Nanobody binding to an antitoxin subunit from Candidatus Acidulodesulfobacterales

A glutamate projects from a helix of the target, with leucine and isoleucine side chains close by. The target is the antitoxin subunit of a toxin-antitoxin system from Candidatus Acidulodesulfobacterales, and the binder is a 119-residue nanobody (VHH). Every structure and change in binding described here is computed, and none is measured.

Target sequence: MDDGHELDVNRLKLLNYIEECDRHIVKIKHALSKMENFMPLTLADYRSLSEDDKEHIDQLIFRYSKLQDVMGERLFTSILKNLKENFDNKPFRDLIDRLEKLEIIESANDWDELRKSRNILSHEYSSEENELVMNINTVYEKLVPKIFSIYDKIIFYIENNIKLD

Starting nanobody: EVQLVESGGGLVQPGGSLRLSCAASGFSFNLRGMSWVRQAPGKGLEWVSYISLLGSTINYADSVKGRFTISRDNSKNTLYLQMNSLRAEDTASYYCAREADYATGFAVWGQGTLVTVSS

Folding the sequences together gives this model.
Amino acid sequence: MDDGHELDVNRLKLLNYIEECDRHIVKIKHALSKMENFMPLTLADYRSLSEDDKEHIDQLIFRYSKLQDVMGERLFTSILKNLKENFDNKPFRDLIDRLEKLEIIESANDWDELRKSRNILSHEYSSEENELVMNINTVYEKLVPKIFSIYDKIIFYIENNIKLD
Amino acid sequence: EVQLVESGGGLVQPGGSLRLSCAASGFSFNLRGMSWVRQAPGKGLEWVSYISLLGSTINYADSVKGRFTISRDNSKNTLYLQMNSLRAEDTASYYCAREADYATGFAVWGQGTLVTVSS
């Protein structure tokens, strides 16, 4: 098996996953810019939003969820493969612990918190609008800045530790 | 040291064309989305166009759609802006910008290249 050929495939996959993450981030930033005038929400504000404004909220939540999925399901393992470490059949805890040990992410627990908060968002259409408003504010004020910070650190690591030329 | 150096500006008549280039160094160009922004005399900054690291996502401001084309050559660490059907209102200093850290929003800019569209 040619190690040079395998590294070329792994390099191309990594670049494609970064490209996919970037597409979601662009859409998140666009949604944030459209929401800036009405965030943070109260229940009264939410009830008076136009359909266009609600569509921006939906885009934010959808794109945030997609970014988190690509990072956790594809980007993380792809980084390790480019370091010649295969985690395909290992528990996810082993994966994020290894990323923390390599200083690719600052804290495995931070990612766990994002995963738990993301699960709350999968129930975004709760029966109570107060809970929906609270979840929207959490994504806007807390989860998006956190995942962006994690992503920036990842890109910094890749730039300095993985040869992609 | 991160550097972005724009070139290709100049004086051109309305309806004319120019191609701007931006040479990048000091960072991994192929890991970063890139933008063109412009500043008309006495005005604020206006975003013009964006291209993702592999070129699969390209966006334009409404004011330039159909007239400007953004492209990149990752093998040469170079960003391009082809400007056609130029109008007087396109007169501006044009800056290439690296997409910043997503958490802070700080972009890295070049020094700019002046485009003047005048009879």

Numbering runs sequentially along each chain, with no antibody scheme, and the glutamate is target E19. In the starting model, the binder's CDR2 gathers around it, CDR1 lies against target E159 and L164, and CDR3 reaches from target D22 to F148 and D152. Each variant makes one edit to the binder, starting from the best design so far.

L53F enlarges a CDR2 leucine that rests against target I18, E19 and D22 and hydrogen bonds to E19 through its backbone. The binder is now predicted to bind far less readily, and L53 stays. No reliable pose emerges, though a rigid ring may simply be too large to sit so close to the helix.

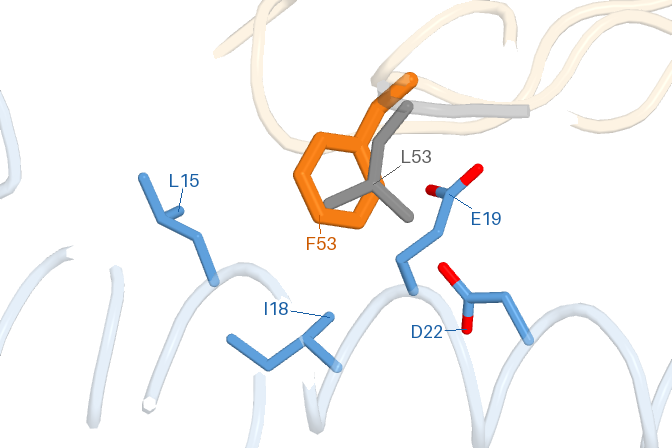
L53F beside target L15, I18, E19 and D22, with the old side chain in gray, the new one in orange and the target's residues in blue. Each close-up shows one of several predicted models, with close polar atoms joined by dashes; the text counts only contacts that most of the models share.

G55K adds a long, positive side chain to a CDR2 glycine that only grazes target E19. Introduced into the starting design, it produces a predicted gain in binding and is carried forward. The lysine also only grazes E19, so direct contacts do not explain the gain. Longer-range attraction to this acidic stretch of the target is one possibility.

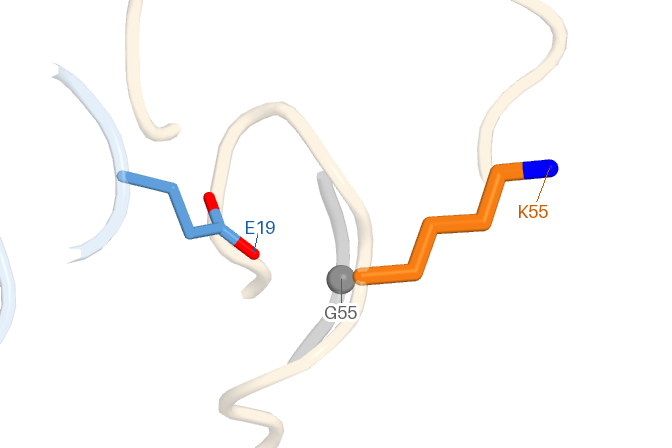
G55K shown with target E19.

N30I replaces a polar CDR1 residue that lies at the edge of contact with target L15, L164 and D165. Predicted affinity improves, and I30 joins K55 in the best design so far. The isoleucine settles against target L15 and L164, while binder L31 gains contact with target I155. A hydrophobic side chain probably suits these leucines better than an amide does.

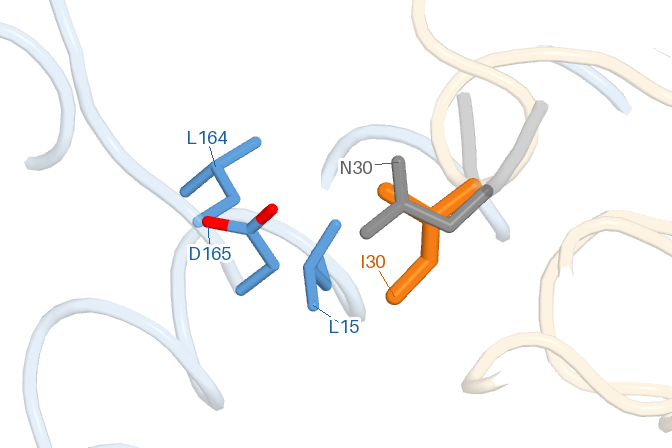
N30I shown with target L15, L164 and D165.

S52K puts lysine in place of a CDR2 serine that hydrogen bonds to target E19. The prediction amounts to a large loss for binding, and the edit is dropped. The variant cannot be placed on the target with confidence. Lysine complements the glutamate in charge, but it is probably too long for the serine's space.

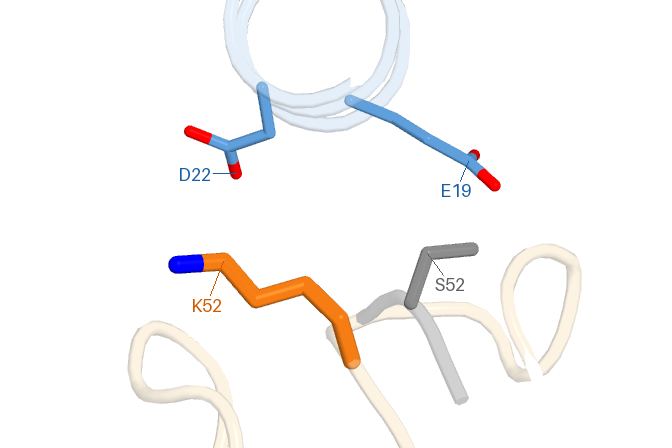
S52K near target E19 and D22.

S28Y changes a CDR1 serine that lies against target E159 and makes a backbone hydrogen bond to it. The modelled binder now binds less readily, so S28 stays. Tyrosine still touches E159, but the hydrogen bond disappears, as does the contact between binder L31 and target I155. The ring may nudge the loop out of position.

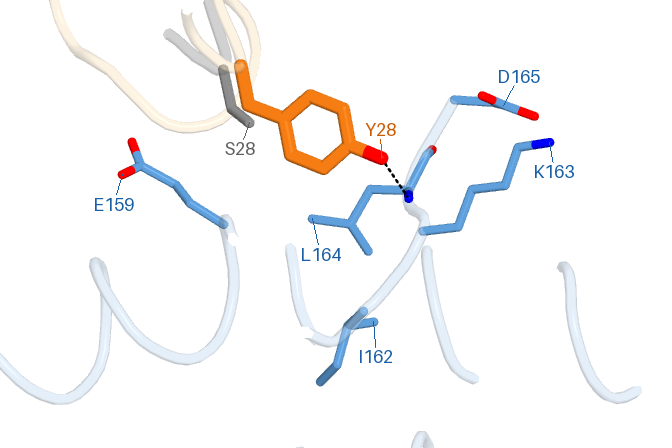
S28Y alongside target E159, I162, K163, L164 and D165.

S52Y returns to the serine that bonds to target E19, this time placing the hydroxyl at the end of a ring. In the best design so far, it produces a large loss in predicted binding and is not kept. Tyrosine leans on target E19 and R23 without making the hydrogen bond. Binder L53 also loses its backbone bond to E19, and binder L54 its packing there, which suggests that the bulk pries CDR2 away.

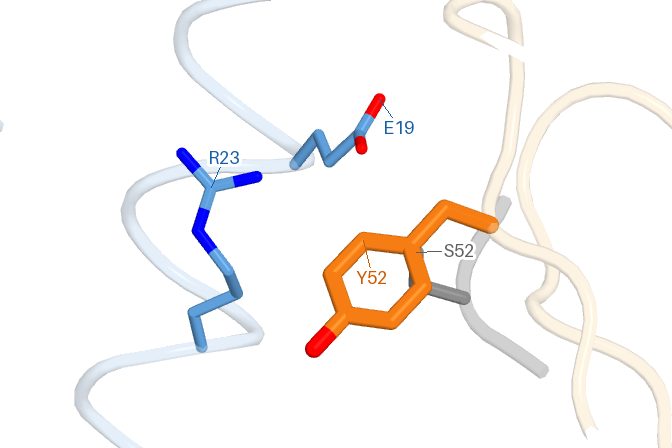
S52Y shown with target E19 and R23.

S52D swaps the same serine, with its bond to target E19, for a short acidic residue. Computed affinity worsens sharply, and serine is retained. There is no dependable pose to inspect. The likely difficulty is that a charged aspartate cannot donate the hydrogen bond and would repel the glutamate.

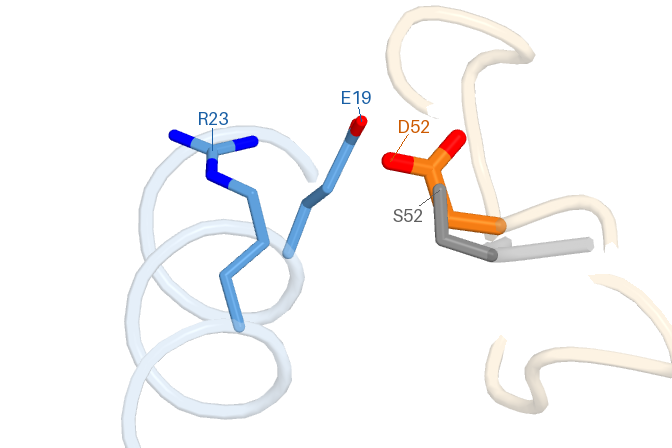
S52D near target E19 and R23.

S52R offers target E19 a guanidinium group in place of the serine hydroxyl. This reads as a large predicted loss for binding, and S52 again stays. No convincing pose is found. Arginine often pairs well with glutamate, so a shortage of room is a plausible cause, as with lysine and tyrosine.

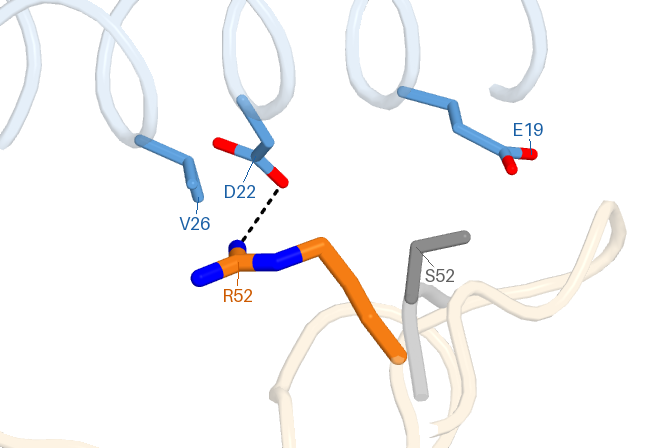
S52R alongside target E19, D22 and V26.

I30F puts an aromatic ring where the binder's isoleucine meets target L15 and L164. The binder is now expected to bind far less readily, and I30 remains. The variant's placement is too uncertain to give contacts. Since both residues are hydrophobic, size and shape seem to matter at this patch too.

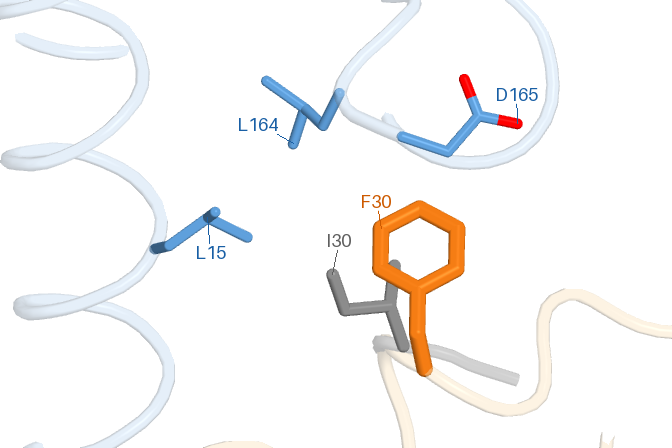
I30F beside target L15, L164 and D165.

L54N substitutes an amide for a CDR2 leucine that covers target L15, N16 and E19 and bonds to E19 through its backbone. The edit produces a large loss in modelled binding and is discarded. Asparagine hydrogen bonds to target N16 and still touches E19, but contact with L15 is gone, along with the backbone bonds to E19 from binder positions 54, 55 and 56. The leucine's packing probably helps hold the loop around the glutamate.

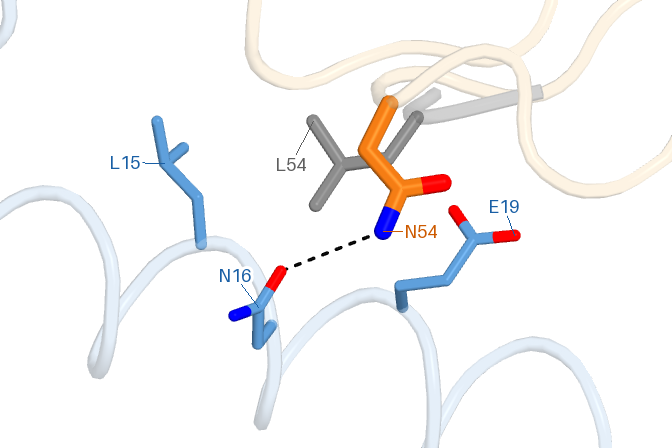
L54N shown with target L15, N16 and E19.

S56W replaces a CDR2 serine that sits against target E19, bonds to it through both backbone and side chain, and also hydrogen bonds to target R23. Predicted affinity falls steeply, so S56 stays. Tryptophan spreads over target N16, E19 and E20 but makes none of those bonds. Binder K55 loses the backbone bond to E19 that it has in the best design so far, and binder L31 parts from target I155. The large ring appears to disturb the loop's fit.

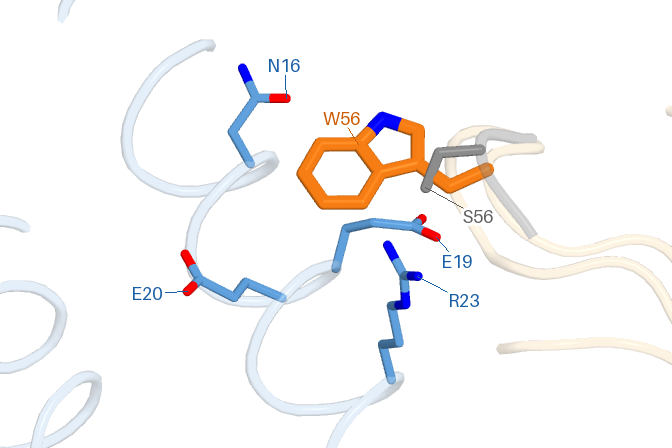
S56W alongside target N16, E19, E20 and R23.

Y102S trims a CDR3 tyrosine that nestles among target I25, K29, F148 and Y151, with a hydrogen bond to target D22 and a backbone bond to target D152. By prediction this is a loss for binding, and the tyrosine is kept. Serine retains the F148 contact and backbone bond and adds a side-chain bond to D152, but gives up the other partners. Binder L31, K55 and A103 also lose contacts. The new bond apparently cannot make up for the missing ring.

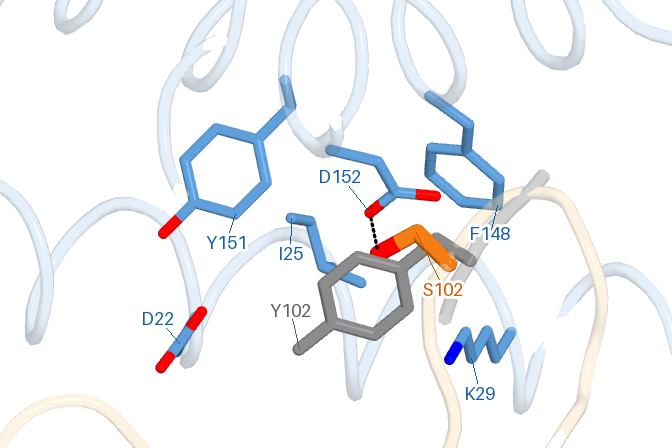
Y102S among target D22, I25, K29, F148, Y151 and D152.

R32T shortens and neutralizes a CDR1 arginine, which forms a salt bridge with target E159 in the starting model but only brushes target I155 and E159 in the best design so far. The binder is now predicted to bind much less readily, and R32 stays. No trustworthy pose results, and the arginine's light contacts do not explain so large a change. Its charge may matter near the target's acidic residues.

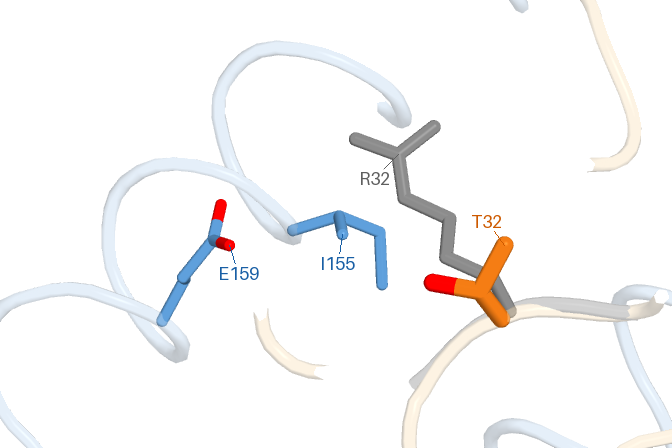
R32T with target I155 and E159, the variant laid onto the earlier design's pose.

R32E reverses the charge of that arginine at the fringe of target I155 and E159. Introduced into the best design so far, it produces a large computed loss in binding and is set aside. Again the pose is unresolved. Repulsion from E159 could contribute, but neutral threonine also fares poorly, which points to the removal of arginine as the shared cause.

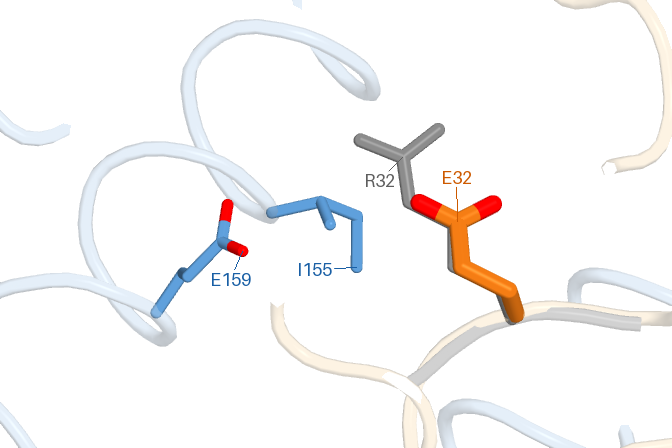
R32E with target I155 and E159, the variant overlaid on the earlier design's pose.

S56D places an acid at the serine that hydrogen bonds to target E19 and R23. Predicted affinity is roughly maintained, and the best design so far keeps its serine. Aspartate preserves the packing and backbone bond to E19, but loses the side-chain bonds and brings like charges together. The contacts of binder K55 with E19 and binder L31 with target I155 also go. Comparison with S56W suggests that compact size and this position's backbone bond count for more than its hydroxyl.

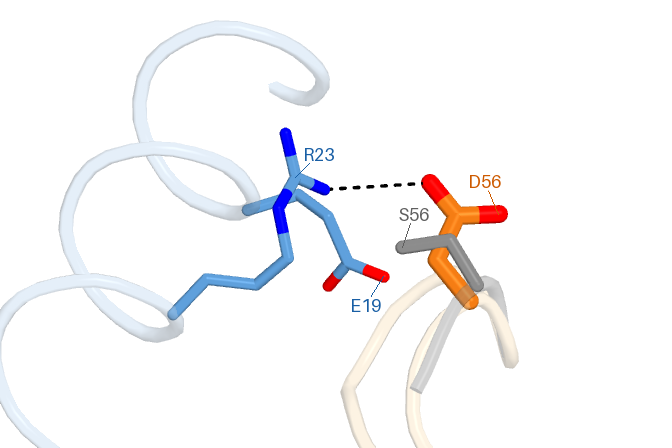
S56D near target E19 and R23.

F27K exchanges a CDR1 phenylalanine that scarcely reaches target E159 for lysine. The prediction makes this a gain for binding, and K27 is carried forward with I30 and K55. The lysine itself only skims target F156 and N160, but its neighbours change partners. Binder F29 gains contact with target L164, and binder L31 gains contact with target I18 and a backbone bond to E159. Meanwhile binder S28 lets go of E159, and binder I30 of target L15. The benefit may come from this resettling of CDR1.

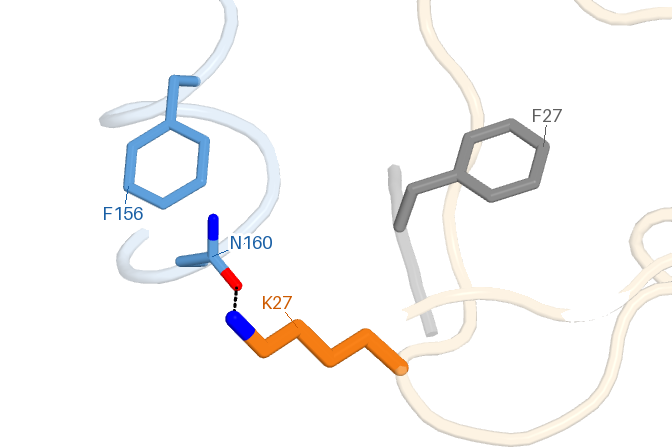
F27K with target F156 and N160, the old binder laid onto the new pose.

Y102Q puts a flexible amide in place of the CDR3 ring that contacts target I25, K29, F148 and Y151 and bonds to target D22. The modelled binder now binds far less readily, and Y102 stays. Glutamine keeps I25, F148 and the backbone bond to target D152, and hydrogen bonds to K29, but loses D22 and Y151. Binder K55 and S56 also lose contacts around target E19 and R23. As with serine, a new polar bond seems a poor substitute for the tyrosine's breadth and reach.

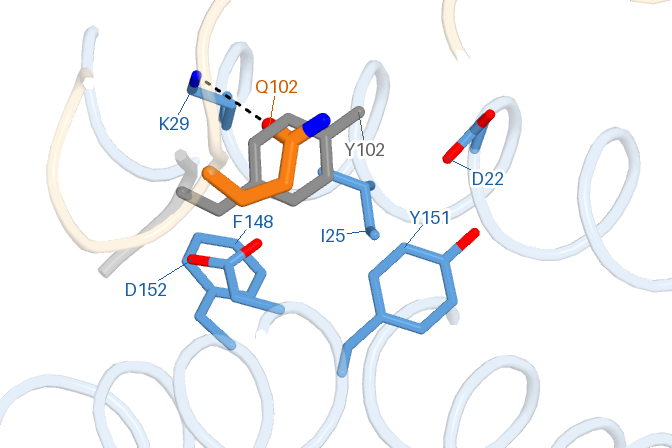
Y102Q among target D22, I25, K29, F148, Y151 and D152.

A103V enlarges a CDR3 alanine that rests on target F148 and S149 and makes a backbone bond to target D152. It produces a large loss in predicted binding and is not adopted. Valine keeps those contacts, and binder F29 even gains a backbone-to-backbone bond with target E159. However, binder R32 loses the salt bridge it makes by this stage with D152, and binder K55 and S56 lose contacts with target E19. The local contacts do not explain the result, but the branched side chain may shift the whole binder.

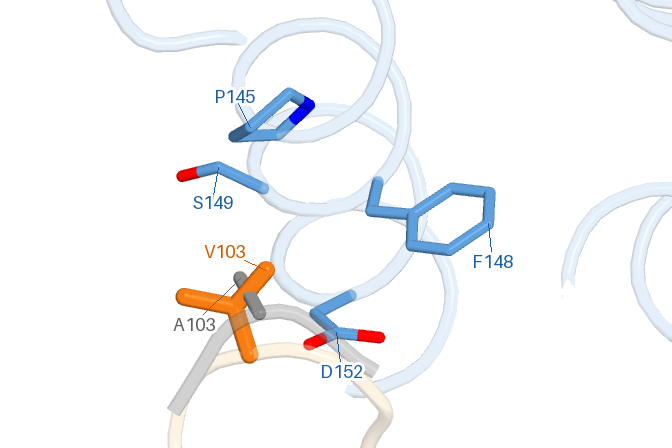
A103V beside target P145, F148, S149 and D152.

The best design overall is F27K/N30I/G55K. It is predicted to bind far better than the starting nanobody, and its interface is modelled with confidence.

Final nanobody: EVQLVESGGGLVQPGGSLRLSCAASGKSFILRGMSWVRQAPGKGLEWVSYISLLKSTINYADSVKGRFTISRDNSKNTLYLQMNSLRAEDTASYYCAREADYATGFAVWGQGTLVTVSS

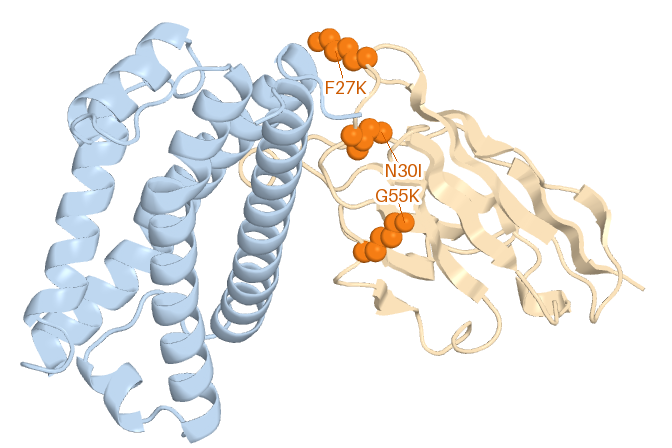
The whole final complex, with the target in pale blue, the binder in pale orange and the side chains changed by F27K/N30I/G55K as orange spheres.

The predictions favor a binder whose CDR2 closes around target E19, with a hydrogen bond from S52 and backbone bonds from positions 53 to 56. In that loop they favor serine at 52, leucines at 53 and 54, lysine over glycine at 55, and a compact residue such as serine or aspartate at 56. In CDR3 they favor tyrosine at 102, spanning the target's helices from D22 to Y151, and a small alanine at 103 against target F148 and S149.

In CDR1, the preferred residues are lysine at 27, serine over tyrosine at 28, isoleucine at 30 and arginine at 32, which ends up paired with target D152. Binder F29 and L31 cover hydrophobic target residues including L15, I18, I155 and L164, while binder R98 and E99 form salt bridges with target E159 and K29 respectively, though no variant tests these positions. The predictions argue against added bulk at binder positions 52, 53 and 103, large rings at 30 and 56, an acid at 52, small or amide-bearing polar replacements for L54 or Y102, and removal of R32.